Interviewer: The target is a cold shock domain-containing protein from Gammaproteobacteria: MSKSPKGRSGQSPKRKPAAKPANRPAPVNSAKETGIVKWFNVKKGFGFITRDAGDDIFVHYRNIEGNGRRAIAEGDRVQFVVIDGDKGLQADEVETI

The starting antibody Fv, numbered sequentially along each chain, is: VH: QVQLQQSGPGLVKPSGTLSLTCAVSGASVSDGYSLSWVRQSPGRGLEWIGGIFLSGYINYSPSLKSRVTMSVDQPKNQFSLHLTSVTAADTAVYYCARVGSKGDYWGQGTLVTVSS VL: DIQLTQSPSSLSVSVGDRVTITCRASQALILGVAWYQQKPGKAPKLLLYATKNLGSGVPSRFSGSGSGTDFTLTISSLQPEDFATYYCQHDGVASFFGGGTKVEIK

Here is the predicted structure of the unmutated complex.
């Protein structure tokens, strides 16, 4: 049940080496992904998007782009980028399409 | 580009009503995630008063809930704060704010003094 | 009601110092915290939202971390313009603030 963690030493942020390309092509517009809003609770300020790959990703109300009257809701088609948030992956720059 | 401009009286008599208005330019008052009011007593920290959220949901600070009303005037692109039965403890700088993606926009602040 | 406790209440520091400010919540925060900078006579300015994301135009010397009940704002190398009061706020719909941390010149 347990697994070995990987340790890290050295804390300096560094020059990054030439990165290998990802195995998956960027889905939309330079690494943007698409998906469908699973649910979004306006009173709680968060929700989830089902990515086109099938897994769900967290969306914080601050990461929703736009004009306010375009709050996302269940069933909306959206585009977004994936970032590494404080609790794992979350959607950023979320817009309805 | 979004700007918030506050207006309203800076002096209110005890037991009266504090009334402030926040005019939004560069965006619709209906845009963004929420509209809020925050106050700061002299020499003290920030206190959230309440917020109006998308679809009209309103949440007030429990300590002020019985005395506070907030509203939106969409034709004028404004939102407002009303605080009733004021006392000297309500003397503060009042700020309006519009919470949005990756940023907030704040009004300039209005010092409201509750005094005879 | 969620209470936020900031520590320290004040710091006396020099330009170039690494500054660490903590914010502890009375219960776990799903949405994390926002951090604000306020200078005398001015409205607060958003620095960080959702715990670790930089607000628009905020220098990268500001960073945030934490989860659950314990959150931290770090200024990696303090600049002269960073002397101010800093507030954490629950980054949610009931938007209570911490008591503030005044960062002053030594």
């Amino acid at each position: 049940m347990s697994k070995s963690p990987k340790g890290r030493s050295g804390q300096s942020p560094k020059r990054k080496p030439a990165a290998k390309p990802a195995n998956r092509p960027a889905p939309v517009n330079s690494a943007k992904e698409t998906g469908i809003v699973k649910w979004f609770n306006v009173k709680k300020g968060f929700g989830f998007i089902t990515r086109d790959a099938g897994d769900d990703i967290f969306v914080h109300y601050r990461n929703i782009e736009g004009n306010g009257r375009r709050a996302i809701a269940e069933g909306d088609r959206v585009q977004f980028v994936v970032i590494d948030g404080d609790k794992g992956l979350q959607a950023d720059e979320v817009e309805t399409i | 580009q979004v700007q918030l401009q506050q207006s309203g009286p800076g002096l209110v008599k005890p037991s009266g009503t504090l009334s402030l208005t926040c005019a939004v330019s560069g965006a619709s008052v209906s845009d963004g995630y929420s509209l809020s009011w925050v106050r700061q007593s002299p020499g003290r920290g920030l206190e959230w008063i309440g917020g109006i959220f998308l679809s009209g949901y309103i949440n007030y600070s429990p300590s002020l809930k019985s005395r506070v009303t907030m509203s939106v005037d969409q034709p004028k692109n404004q939102f407002s704060l009303h605080l009733t039965s004021v006392t000297a403890a309500d003397t503060a700088v009042y700020y309006c704010a519009r919470v949005g993606s990756k940023g907030d926009y704040w009004g300039q602040g209005t010092l409201v003094t509750v005094s005879s | 009601d969620i209470q936020l406790t900031q520590s320290p209440s004040s710091l006396s520091v020099s330009v170039g110092d690494r500054v660490t400010i903590t914010c502890r919540a009375s219960q776990a925060l799903i949405l994390g915290v926002a951090w604000y900078q306020q200078k005398p006579g001015k409205a607060p300015k958003l620095l960080l939202y959702a715990t670790k994301n930089l607000g628009s135009g905020v220098p990268s010397r500001f960073s945030g971390s934490g989860s659950g009940t314990d959150f931290t704002l770090t200024i990696s190398s303090l600049q002269p313009e960073d002397f101010a009061t800093y507030y954490c706020q629950h980054d949610g719909v009931a938007s209570f603030f911490g008591g503030g941390t005044k960062v002053e010149i030594k």

Where does it sit?

Designer: Over the target's F46, H60, Y61 and R62, reaching the loops around V42, R69 and D86. All structures and binding effects here are computed, not measured.

Interviewer: What about changing D to W at heavy position 104 and D to Y at light 91?

Designer: Both aspartates form salt bridges with target R62, and light D91 also hydrogen-bonds to target Y61. Predicted binding is sharply reduced. No reliable pose emerges, plausibly because the arginine loses both counter-charges.

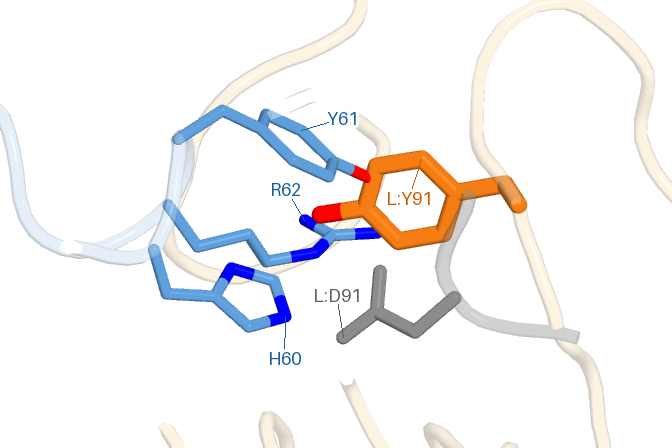
Light D91Y overlaid on the earlier pose near target H60, Y61 and R62, with the old side chain gray, the new orange and the target blue. Throughout, dashed lines are the polar contacts of just the one model drawn; some don't hold up in repeat predictions, and the text doesn't count them.

Interviewer: And L to F at light 31?

Designer: The leucine nestles against target G45, F46, H60 and Y61. The variant underperforms in silico and cannot be placed confidently. A rigid ring may be too bulky there.

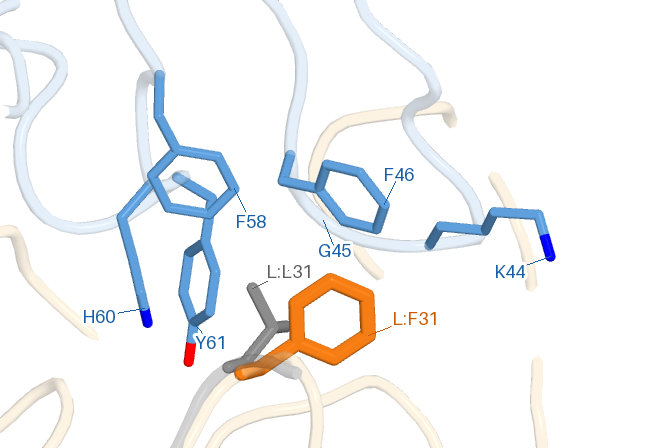
Light L31F overlaid on the earlier pose near target G45, F46, H60 and Y61.

Interviewer: Take D to W at heavy 104 alone.

Designer: That removes one salt bridge to target R62 and is predicted to be strongly deleterious. The pose is again uncertain, suggesting that light D91 cannot compensate when a large neutral ring replaces this acid.

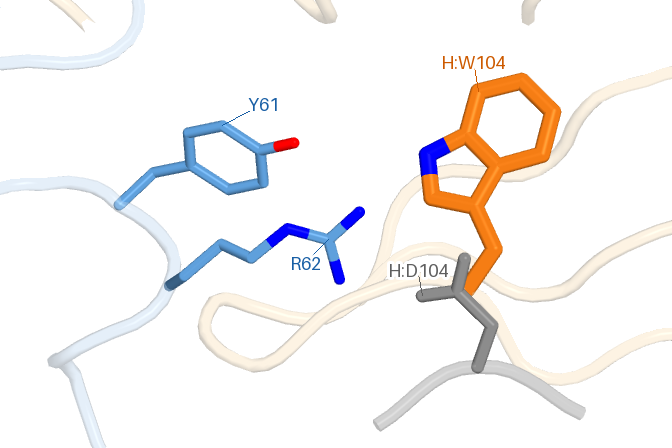
Heavy D104W overlaid on the earlier pose near target Y61 and R62.

Interviewer: Suppose Y to W at heavy 57 accompanies L to F at light 31.

Designer: The tyrosine rests on target K43, the leucine in its pocket by target F46. The pair is expected to reduce affinity, with no dependable pose. The phenylalanine underperforms alone, so the tryptophan's role is unclear.

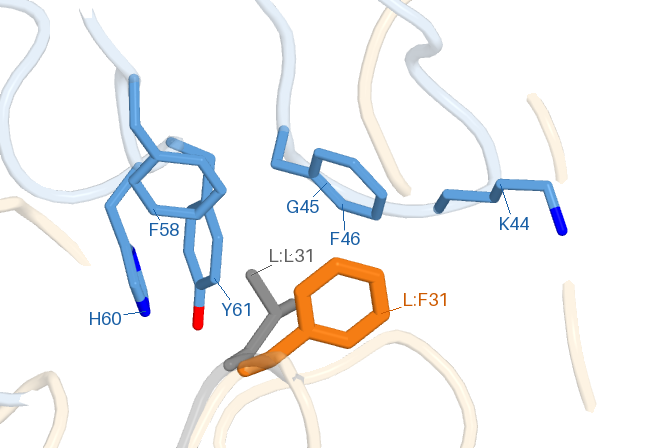
Light L31F overlaid on the earlier pose near target G45, F46, H60 and Y61.

Interviewer: How about S to G at heavy 30, with I to R at light 30?

Designer: The serine touches target R69; the isoleucine lies against target F46, its backbone bonding to target K87. These changes are predicted to diminish binding greatly. Without a trustworthy pose, I can only suspect that arginine suits a greasy patch beside a lysine poorly, or that glycine loosens its loop.

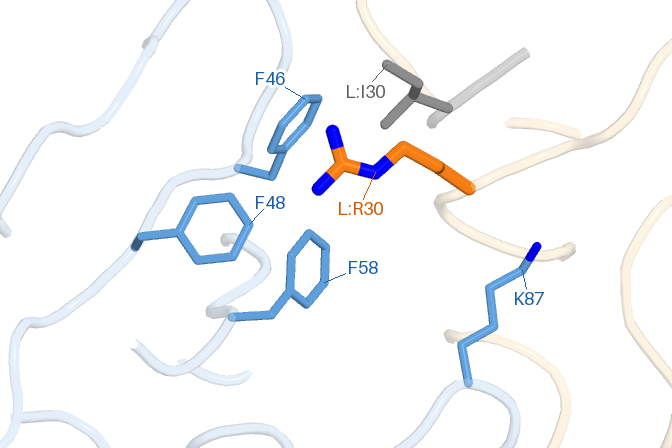
Light I30R near target F46, F48, F58 and K87.

Interviewer: What does S to D at heavy 55 do?

Designer: The serine has no consistent target contact. The change is predicted to boost binding greatly, and becomes the running best. In a shifted pose, the aspartate and heavy Y33 meet target V42, although light D91 loses its salt bridge. An acid may suit this lysine- and arginine-rich region, but the contacts don't fully explain the gain.

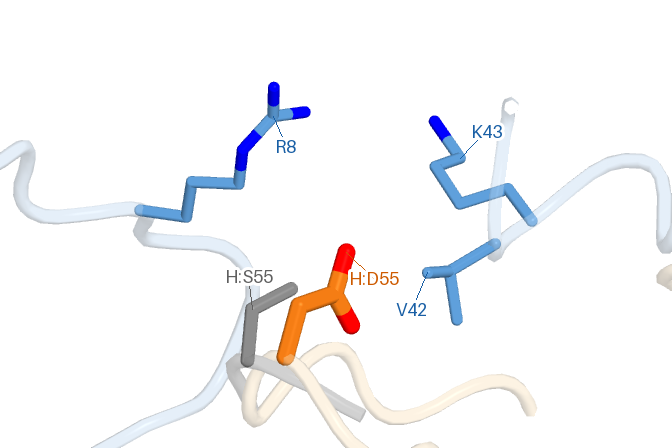
Heavy S55D, with the old binder overlaid on the new pose, near target R8, V42 and K43.

Interviewer: From there, what about Y to N at heavy 33 and D back to S at heavy 55?

Designer: Both touch target V42, and the tyrosine also contacts target Y61 and hydrogen-bonds to the V42 and G45 backbones. Predicted binding is much reduced. The asparagine only grazes target G66, the serine bonds to the target's R69 and A71 backbones, and heavy G100 and S101 release target R62. Undoing the aspartate probably contributes.

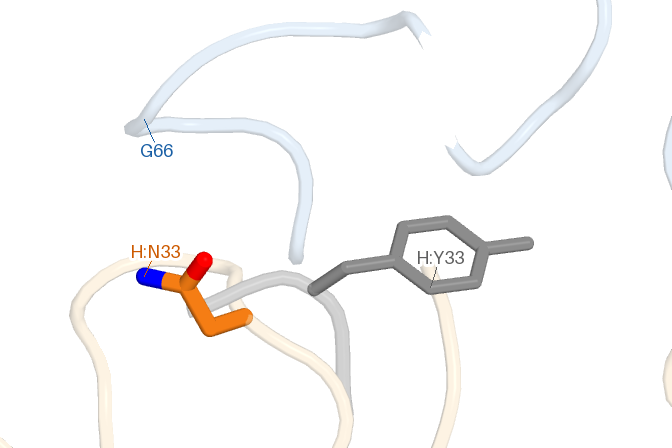
Heavy Y33N, with the old binder overlaid on the new pose, near target G66.

Interviewer: And K to H at light 52?

Designer: The lysine lies along target G85 and D86. Histidine underperforms the running best in silico. It only brushes D86 as the pose shifts; being shorter and mostly uncharged, it probably suits this acidic loop less.

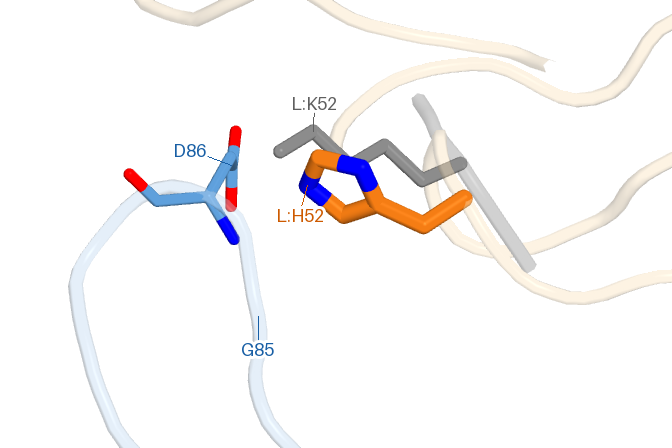
Light K52H near target G85 and D86.

Interviewer: Consider L to M at heavy 54 and D to M at heavy 55.

Designer: The leucine contacts target R70 and A71, the aspartate target V42. Together the changes are expected to reduce affinity. The methionines reach target F40, V42, Y61 and A71, but heavy Y33 loses its hold on V42 and Y61. Added hydrophobic contact apparently doesn't repay that and the lost charge.

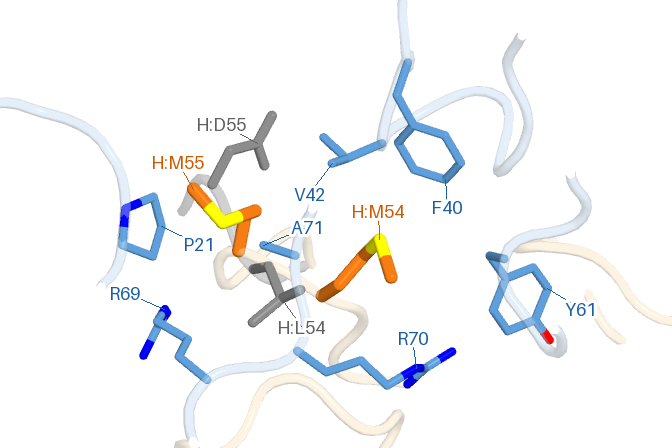
Heavy L54M and D55M near target F40, V42, Y61 and A71.

Interviewer: What if Y to N at heavy 33 comes with Y to Q at light 49?

Designer: Heavy Y33 holds target V42, G45 and Y61; light Y49 covers target H60, R62 and N63, hydrogen-bonding to the last. Predicted binding is improved, making this the running best. In a different pose, the asparagine bonds to the target's Y61 and I64 backbones, while the glutamine skims target R62. A small amide may suit that backbone, but its earlier showing suggests a dependence on heavy D55, light Q49 or both.

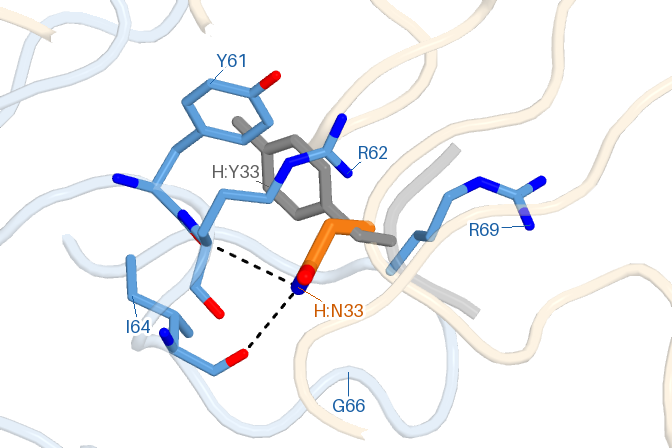
Heavy Y33N, with the old binder overlaid on the new pose, near target Y61, R62 and I64.

Interviewer: Next, L to I at heavy 35 and D to Y at light 91?

Designer: The leucine leans on target R69, and the aspartate again pairs with target R62. The variant is predicted to be highly deleterious, and its pose is unresolved. Losing the acid is my suspect, though isoleucine's branching could matter.

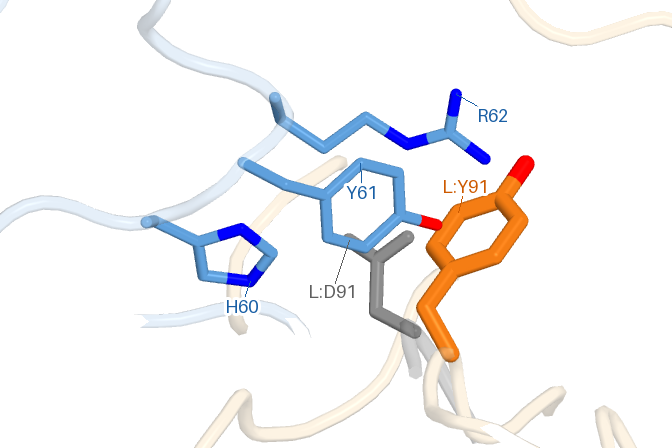
Light D91Y overlaid on the earlier pose near target H60, Y61 and R62.

Interviewer: And G to K at heavy 100, with S to R at heavy 101?

Designer: Both old residues lightly touch target R62. This pair is predicted to diminish binding. The arginine gains a hydrogen bond to target N63 and a salt bridge to target D92, but the lysine finds no lasting partner, and heavy V29 and S30 lose backbone bonds to target R69 and G68. Those losses may outweigh the gains.

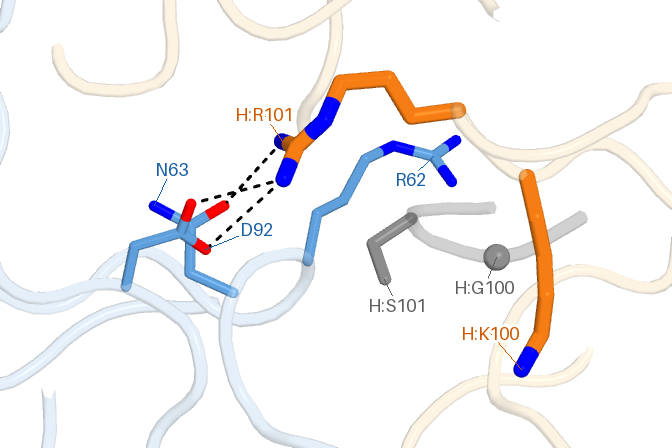
Heavy G100K and S101R near target R62, N63 and D92.

Interviewer: How does D to W at heavy 55 fare with K to S at light 52?

Designer: The aspartate now contacts target V42, R69 and A71; the lysine still lines target G85 and D86. Expected affinity drops steeply, and no convincing pose appears. Both lost charges seem to complement their surroundings, so either could be responsible.

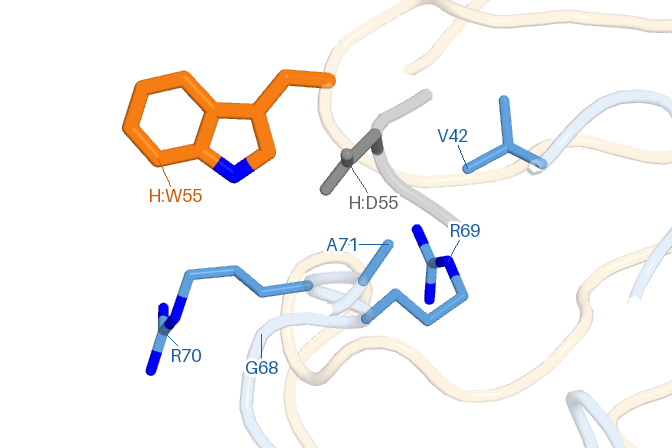
Heavy D55W overlaid on the earlier pose near target V42, R69 and A71.

Interviewer: What about D to T at light 91 and V to L at light 93?

Designer: The aspartate bridges to target R62, while the valine just reaches target V42, K43, G45 and Y61. The variant underperforms badly in silico, with no credible pose. Even a small neutral replacement may not serve at 91, though that position never changes alone.

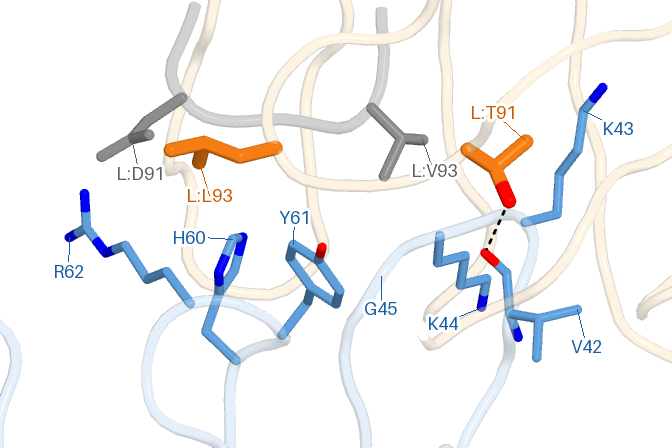
Light D91T and V93L near target V42, K43, Y61 and R62.

Interviewer: And S to L at heavy 30, with G to L at heavy 103?

Designer: The serine makes backbone bonds to target G68 and R69; the glycine has no regular contact. The pair is expected to enhance affinity and becomes the running best. Heavy L30 rests on G68 and keeps the R69 bond, while heavy L103 has no steady partner. As the pose shifts, heavy G100 and S101 bond to target R62, and heavy D55 meets target K20. The benefit may be indirect, and neither leucine can be credited alone.

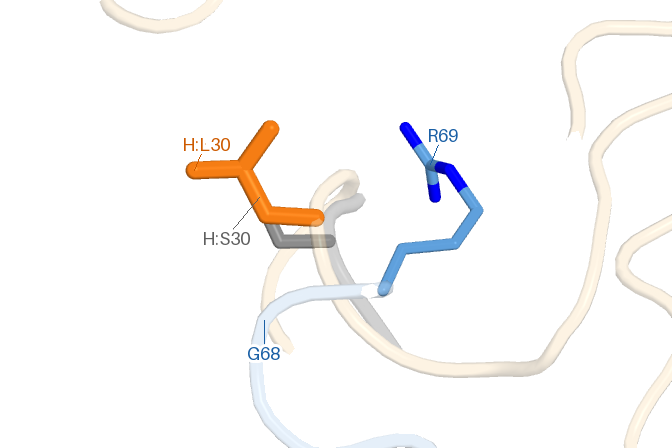
Heavy S30L near target G68 and R69.

Interviewer: Which design is best overall?

Designer: That one, far ahead of the start in silico and with a confidently modelled interface. It carries heavy L30, N33, D55 and L103, plus light Q49: VH: QVQLQQSGPGLVKPSGTLSLTCAVSGASVLDGNSLSWVRQSPGRGLEWIGGIFLDGYINYSPSLKSRVTMSVDQPKNQFSLHLTSVTAADTAVYYCARVGSKLDYWGQGTLVTVSS VL: DIQLTQSPSSLSVSVGDRVTITCRASQALILGVAWYQQKPGKAPKLLLQATKNLGSGVPSRFSGSGSGTDFTLTISSLQPEDFATYYCQHDGVASFFGGGTKVEIK

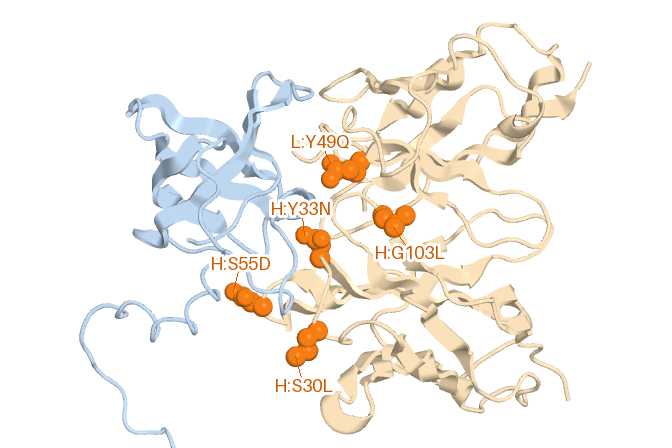
The final complex, target pale blue and binder pale orange, with changed side chains as orange spheres.

Interviewer: So what does this target want?

Designer: The predictions favor acids at heavy 104 and light 91 around target R62, and aliphatic side chains at light 30 and 31 against target F46. They favor aspartate at heavy 55, which ends up paired with target K20, and lysine at light 52 beside target D84 and D86. Heavy 29 to 33 supply hydrogen bonds to the target's backbone, with asparagine at 33 favored alongside heavy D55 and light Q49. They disfavor aromatics at heavy 104 or light 31, giving up those charges, and adding positive charges together at heavy 100 and 101.